Reshaping a nanobody against the sulfur reduction protein DsrE

An aspartate on a loop was the most distinctive residue of this site on DsrE, an archaeal sulfur reduction protein. Tyrosines and an arginine from the starting nanobody gathered around it. Every structure and every verdict on binding below came from computation rather than experiment. Residues are numbered sequentially along each chain, not by an antibody scheme.

Target sequence: MFKEDLCLRKTLTIILYRGPYASQRVDVGLAIAEKALERGYGVNIFLYMDAVHAPKKGQMPRYFPNVGEKLRALAEKGARIRACSRCAAARGYVEEDAKDGVYPTSQYVDGVAIVNLRELGDWIKLSDKVIVI

Starting nanobody: QWQLVESGGGLVQAGGSLRLSCTASGFDFWVYDFGWYRQTAGNEREWVALIINNVDKVYADSVKGRFTISRDNAKNTVYLQMNSLKPEDTAVYYCTAIRPYGYYSYKIYWGQGTPVTVSS

Structure prediction before any mutation:
Amino acid sequence: MFKEDLCLRKTLTIILYRGPYASQRVDVGLAIAEKALERGYGVNIFLYMDAVHAPKKGQMPRYFPNVGEKLRALAEKGARIRACSRCAAARGYVEEDAKDGVYPTSQYVDGVAIVNLRELGDWIKLSDKVIVI
Amino acid sequence: QWQLVESGGGLVQAGGSLRLSCTASGFDFWVYDFGWYRQTAGNEREWVALIINNVDKVYADSVKGRFTISRDNAKNTVYLQMNSLKPEDTAVYYCTAIRPYGYYSYKIYWGQGTPVTVSS
């Protein structure tokens, strides 16, 4: 397999299902992601249920670190960040039918895409570690 | 629909340099990995360089140390800097976008190619 010959890193998948700013769970998950990238791991972040709010554009928290900006920064550092399409659609983020398995949205920061839950299954199967927060 | 447009190919003397560019449109650029393949007269396309998960760069042994792949997410553009060119680098170079659905499940989209000729 093409990617099998080129796999350079052990992979951590982080599943987040709590919303931003309702608890510290998203903040902890993103801190783990950042540390794992620094340690040379490949990192996948999957946003499920209320966590699909985390990459929304225009967040202006006064007393919290900005979760949207952190997600964009993690994507720039190589994290793969995906939101569940069913969860996102139910919350108003899906704007068009899928194109190549990606649901376009204007409401998310760069670096985050809305995809079918089936992709999560594939990433779980192939990750060295999976954590749910 | 998606489109990948290569540019920057041409004729160059051995030892010279070229920079190939590939502009992607119709794609959510962040979803895709990108690469360059080449095809010499006679047959098979071969991979040259890949950029995976935005940051991980991998090269074929024949170009390692001479070629550099990069991407500019703001411009939806992928580059291949080719230094110390040899006549055996003569090929049609193809930009590729790679949609990974999972570890063994992916799809490759191809540009139309840009010819590179390296003369002795």

That aspartate, target D100, accepted hydrogen bonds from binder Y32 in CDR1 and Y101 and Y109 in CDR3. Binder R99, also in CDR3, bonded to the same loop's backbone and formed a salt bridge with target E119. In CDR1, W30 lay against target A75, E76, D110 and G111, while CDR2 and the framework met a hydrophobic patch at target F2 and L6. Each mutant was made from, and compared with, the best design so far, called the baseline.

The first mutant was D33I+Y104F, and the computed verdict was strongly destabilizing for binding. Binder D33 in CDR1 had formed salt bridges with target K3 and R80, and Y104 in CDR3 had rested on target L126. The mutant could not be placed reliably on the target. Putting a hydrocarbon between positive charges seemed a likelier cause than removing a hydroxyl, but the substitutions were not separated.

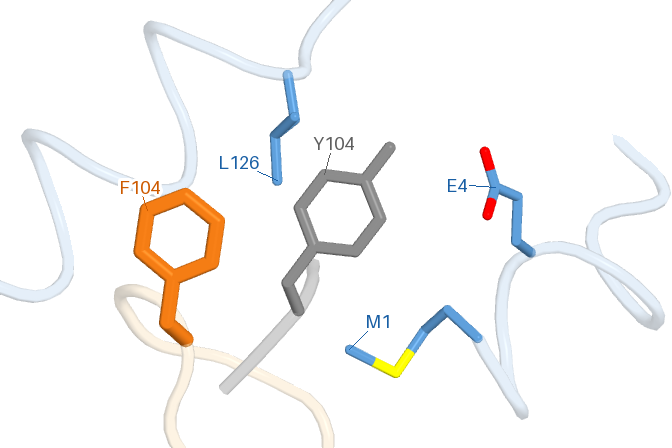
Y104F laid onto the baseline pose near target M1, E4 and L126, with the old side chain gray, the new one orange and target residues blue. Each close-up shows one of several predicted models, with close polar atoms joined by dashes; only those that persist from model to model count as bonds in the text.

As a variant of the baseline, W30D+P100K+Y101K was predicted to be a far weaker binder. It had no dependable binding position. An acid replaced the binder's broad W30 ring beside target E76 and D110, inviting repulsion. In CDR3, lysines replaced a loop-stiffening proline and a tyrosine bonded to target D100. Any of these could have contributed.

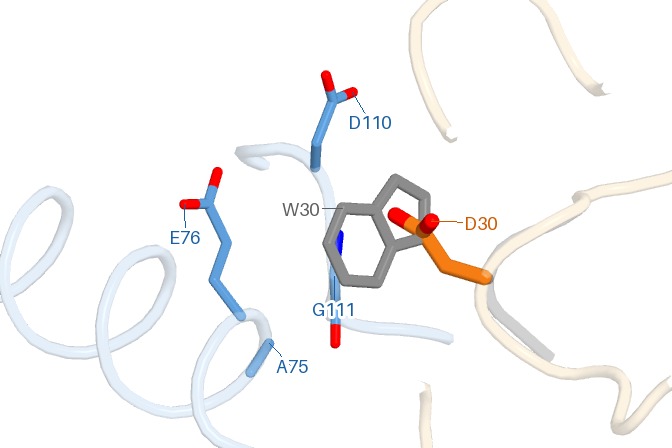
W30D laid onto the baseline pose beside target A75, E76, D110 and G111.

The prediction for V55K+Y109T was that it weakened binding. Binder V55 in CDR2 had touched target K77 and G78, whereas lysine met only the like-charged K77. Threonine, much shorter than tyrosine, no longer reached target D100. The nanobody shifted, and its Y101 lost the bond to D100 while W47 and V58 left target L6.

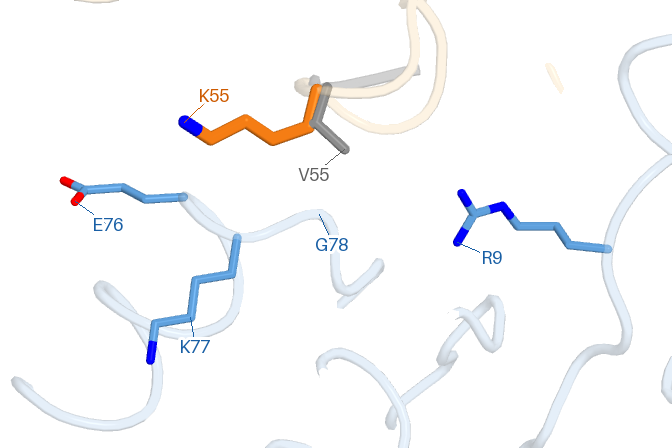
V55K beside target R9, E76, K77 and G78.

Next came Y32L+Y103K+Y106E, which greatly hurt modelled binding. Leucine could not supply the hydrogen bond from binder Y32 to target D100. In CDR3, charged side chains replaced the Y103 ring against target E4 and L126 and the Y106 ring against target F2. Charges generally suit hydrophobic neighbours poorly, but no trustworthy complex emerged to show which loss mattered.

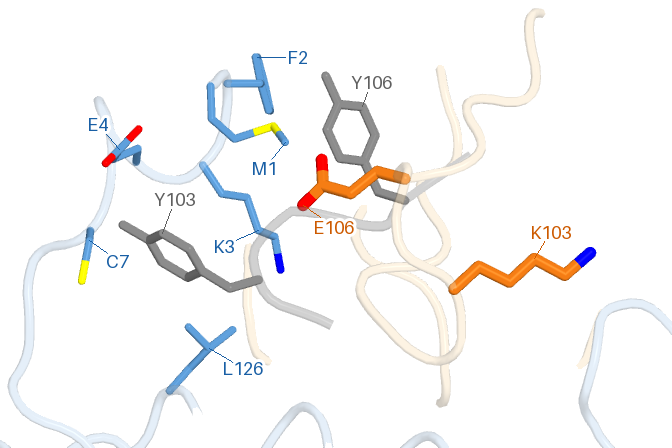
Y103K and Y106E laid onto the baseline pose near target F2, K3, E4 and L126.

Had D28Q+D33E+Y103F been made, binding would have been expected to stay about the same. In CDR1, Q28 settled against target V102, which the aspartate had only grazed, and E33 kept the salt bridge to target R80 but not K3. Binder F103 left target E4 and L126, and W47 and V58 left target L6. These contacts were apparently either dispensable or compensated, and the baseline stayed.

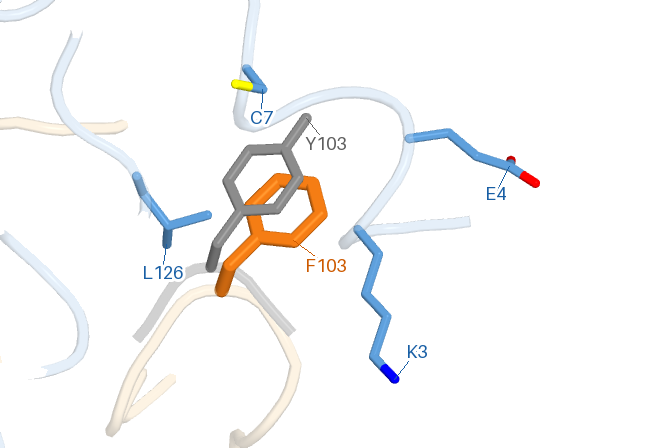
Y103F near target K3, E4, C7 and L126.

According to the model, D33E+D56T+K107S likely diminished binding. Binder E33 again paired only with target R80, and CDR3 position 107 remained at the fringe of target D100. In CDR2, threonine gave up the packing and salt bridge of D56 with target R9. Because D33E had been tolerated in the previous mutant, losing touch with R9 was the more plausible cost.

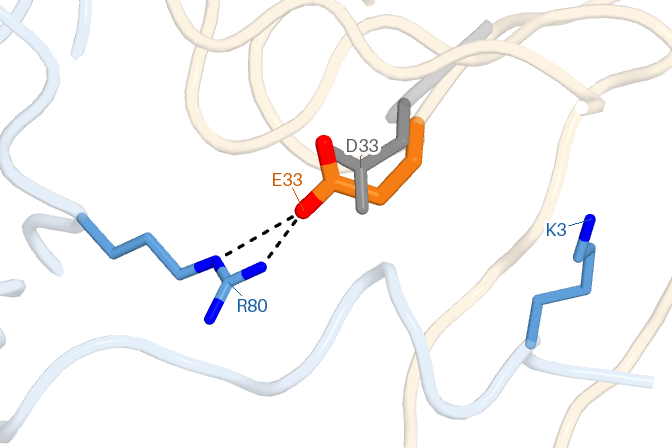
D33E beside target K3 and R80.

For N53K+R99K, the computed verdict was severely destabilizing for binding, and no reliable arrangement was found. Binder N53 in CDR2 had hydrogen bonded to target R80, where a lysine would face another positive charge. At binder position 99, lysine kept the charge but lacked arginine's branched head, which may have been needed to engage target E119 and the backbone of D100 and G101 together.

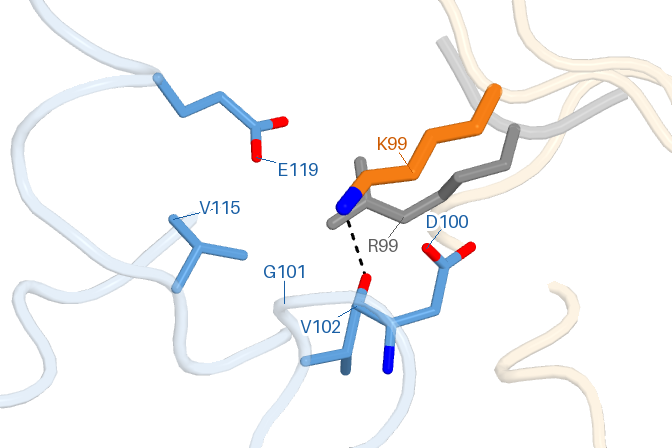
R99K among target D100, G101, V102 and E119.

Relative to the baseline, D28Y+N54Q was a stronger predicted binder. Where binder D28 had made only glancing contact, tyrosine lay across target V102, V112 and A113 and hydrogen bonded to the backbone of G111 and V112. A ring with a polar tip suited this mix of small hydrophobic side chains and accessible backbone. In CDR2, Q54 traded a bond to the backbone of target E76 for contact with G78. Binder V31 gained target R82 and binder K107 paired with target D100, although binder D33 and W47 lost target R80 and L6, respectively. This mutant became the baseline.

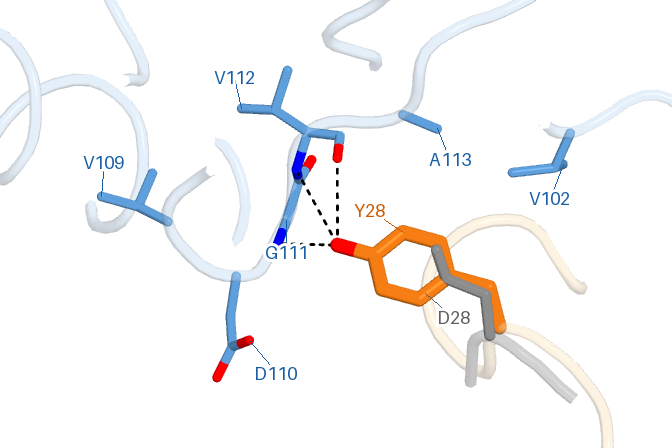
D28Y beside target V102, G111, V112 and A113.

The expectation for W30Y+Y104S was weaker binding. The smaller ring at binder position 30 still covered target D110 and G111 but no longer A75 and E76, and nearby Y28 and V31 lost part of their hold. Binder position 104 had no lasting contact before or after, so the tryptophan was probably the greater loss.

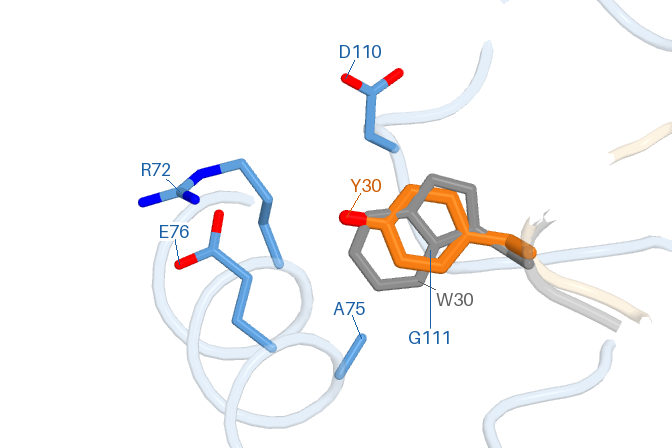
W30Y near target A75, E76, D110 and G111.

Then came Q54N+P100T, which left modelled binding essentially unchanged. The restored binder N54 recovered its bond to the backbone of target E76 in place of contact with G78. Binder T100, like the proline, only brushed the target. Neither was kept, but the result suggested that Y28 had supplied most of the earlier gain.

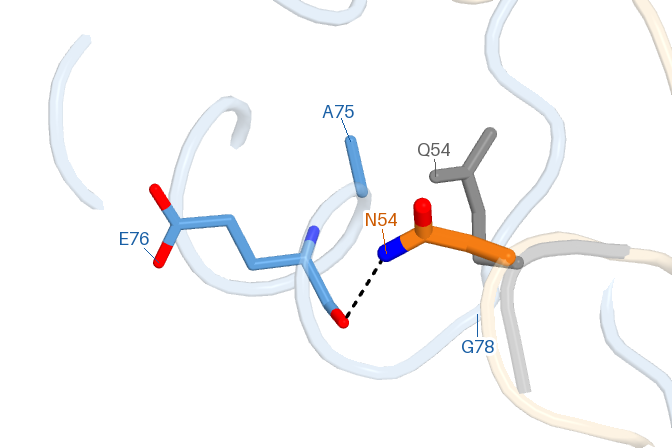
Q54N beside target A75, E76 and G78.

Had W30Q+V31W+L50S been made, binding would have been badly compromised, by prediction. The mutant found no convincing seat. It removed the large ring covering target A75, E76, D110 and G111, added bulk where binder V31 fitted against target R82 and V102, and put serine in CDR2 where L50 had lightly touched target L6. Lost packing and crowding were both possible causes.

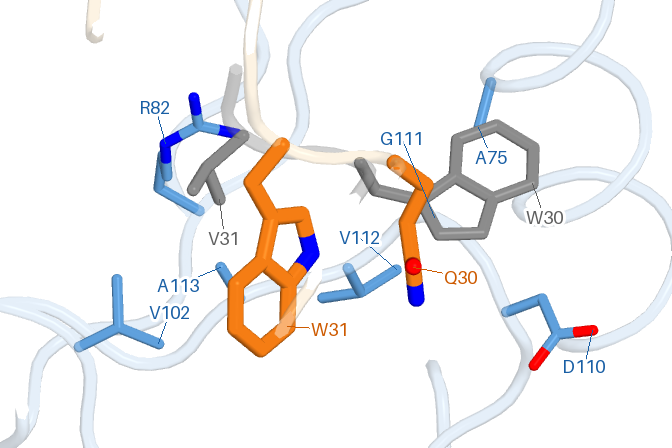
V31W and W30Q among target A75, R82, V102, D110 and G111.

By the model's account, Q54R+R99D+Y101K likely diminished binding sharply. No credible complex formed. Reversing the charge at binder position 99 would set an acid against target D100 and E119, an obvious suspect. However, the mutant also replaced binder Y101, bonded to target D100, and Q54, resting on target G78.

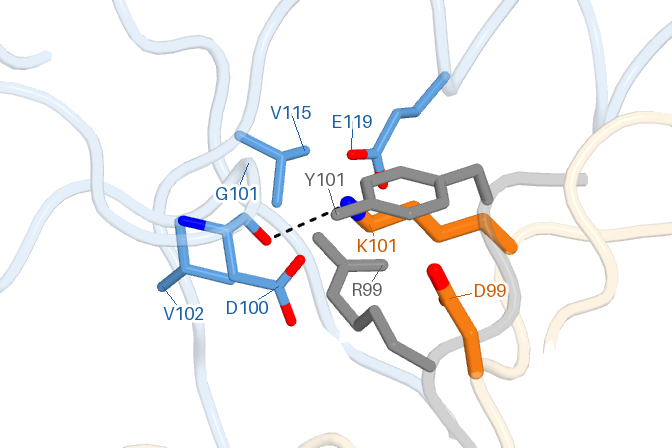
Y101K and R99D near target D100, G101, V102 and E119.

For Y28D+P100V, the computed verdict was roughly neutral for binding. Binder D28 surrendered the tyrosine's packing and backbone bonds around target V112, while binder V100 pressed against target W123, which proline had scarcely reached. The new hydrophobic contact may have offset the loss, or Y28 may have mattered less than its contacts implied. The baseline kept Y28 and P100.

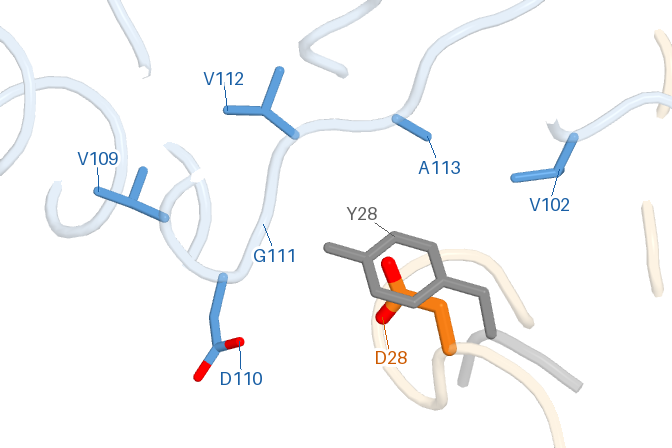
Y28D beside target V102, G111, V112 and A113.

As a variant of the baseline, G26E+R99H+Y104M was a much weaker predicted binder. Binder positions 26, in CDR1, and 104 had no persistent contact in either form. Histidine preserved the packing and backbone bond at target D100 but, being shorter and mostly uncharged, made no salt bridge with E119. Binder Y28 also lost its bonds to target G111 and V112, finding T105 instead. This pointed to the arginine's reach and charge, without isolating them.

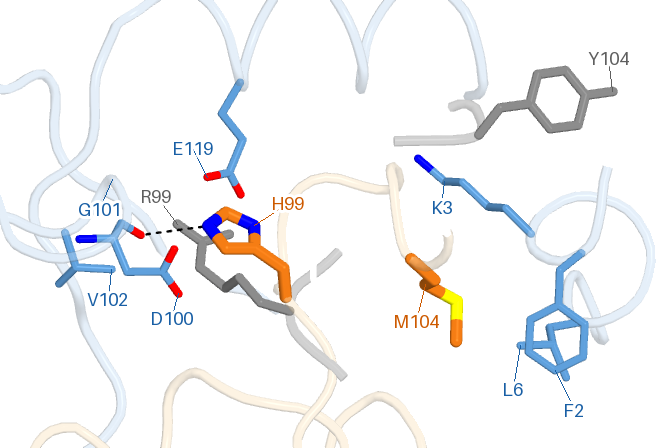
R99H and Y104M with target F2, K3, L6, D100 and E119.

The prediction for I52V+D56R+G102Y was that it strengthened binding, and it became the baseline. The contacts did not readily explain why. In CDR2, V52 lost the isoleucine's contact with target L6, and R56 lay against target R9, replacing a salt bridge with neighbouring like charges. Y102 in CDR3 only skimmed target D100 and D122. Any benefit may have been indirect, since binder D33 regained its salt bridge with target R80 and N53 met target G78, although other packing was lost.

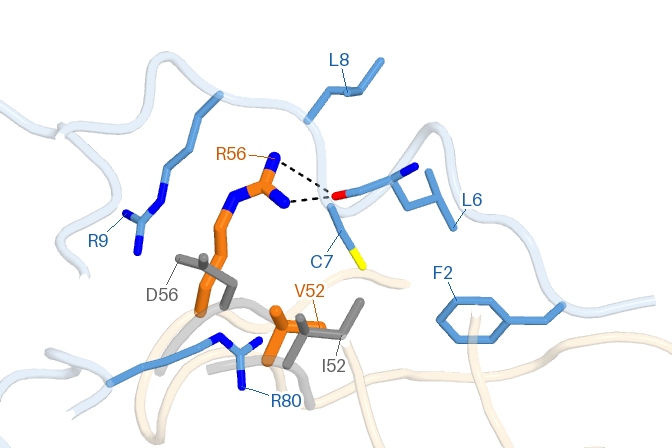
D56R and I52V near target L6, R9 and R80.

The next mutant, Q54N+Y103F, made little difference to modelled binding. Binder N54 again exchanged contact with target G78 for a bond to the E76 backbone. Binder Y103 by now rested on target R118, and phenylalanine did likewise while bonding through its backbone to target D122. The hydroxyl therefore seemed unnecessary. Neither substitution was carried forward.

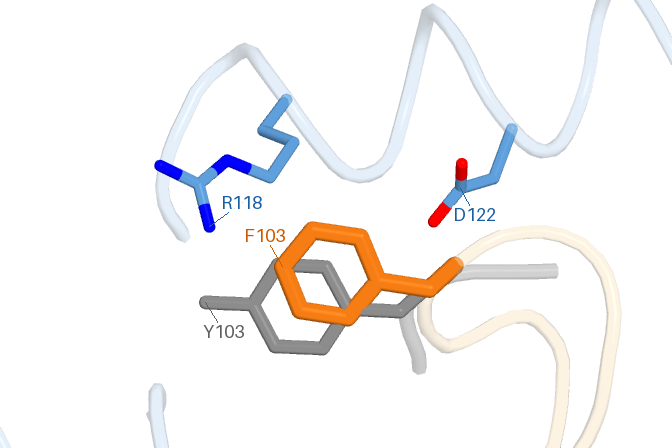
Y103F beside target R118 and D122.

Had Y104L+I108E been made, binding would have been expected to improve. Binder Y104 had come to lie against target D122 and K125. Leucine kept those contacts, reached the hydrophobic L126 and bonded through its backbone to D122, suggesting a better fit to that helix. Further along CDR3, E108 lost the isoleucine's slight contact with target F2, while framework Y37 and W47 closed onto F2 and binder V31 regained target R82. Either substitution could have helped, and both were kept.

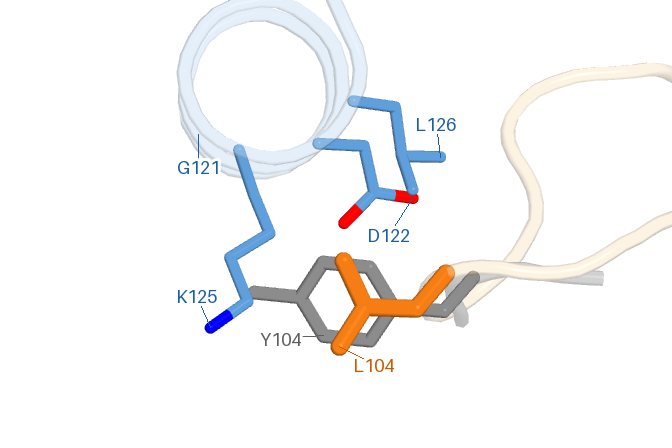
Y104L beside target D122, K125 and L126.

From what the model said, R99Y+Y109V likely diminished binding by a wide margin. Binder Y99 lay against target E119 and hydrogen bonded to it and to R82, but it made neither the arginine's salt bridge nor its bond to the backbone of target D100. Binder V109, short and lacking a hydroxyl, also let go of D100. Binder K107 gained a salt bridge with that aspartate, while Y28 and V31 in CDR1 lost contacts. Loosening the hold on the D100 loop and losing the charge pair with E119 were plausible causes, though the two substitutions were not separated. The baseline stayed.

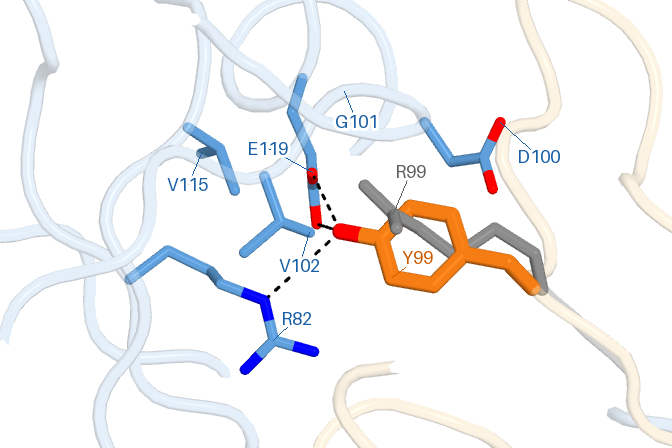
R99Y among target R82, D100, G101 and E119.

The mutant that added Y104L+I108E was thus the best design overall, predicted to bind far better than the start, with a confidently modelled interface. It carried D28Y+I52V+N54Q+D56R+G102Y+Y104L+I108E.

Final nanobody: QWQLVESGGGLVQAGGSLRLSCTASGFYFWVYDFGWYRQTAGNEREWVALIVNQVRKVYADSVKGRFTISRDNAKNTVYLQMNSLKPEDTAVYYCTAIRPYYYLSYKEYWGQGTPVTVSS

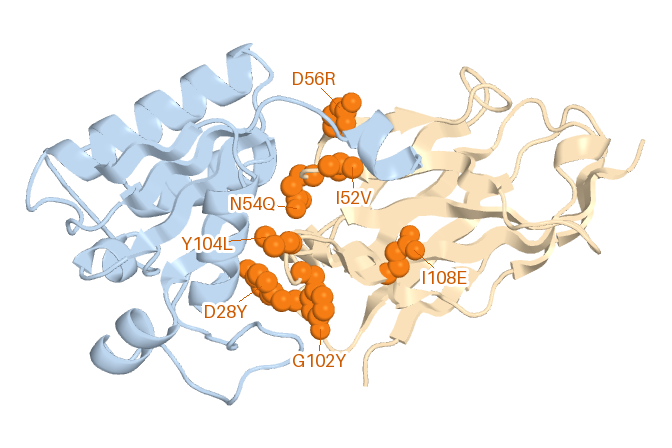
The whole final complex, with the target pale blue, the binder pale orange and side chains that differ from the start as orange spheres.

Taken together, the predictions favored a binder that held the target's D100 loop with tyrosines at positions 32 and 109 and an arginine at 99 that also reached target E119. In CDR1 they favored tryptophan at 30, an acid at 33 facing target R80, and probably tyrosine at 28 over target V102, V112 and A113. Rings at binder positions 101 and 103 and leucine at 104 lined the target helix from R118 to L126, while binder Y37, W47, L50 and V58 covered target F2 and L6. At binder position 56, contact with target R9 seemed to matter more than charge, and position 54 accepted either asparagine or glutamine.

The predictions went against every mutant that replaced binder R99, shrank W30, removed the acid at 33, or exchanged Y32, Y101 or Y109 for a nonaromatic side chain. They also disfavored mutants with lysine at binder position 53 or 55, beside target R80 and K77. Because substitutions always came in groups, these preferences remained inferences about each position.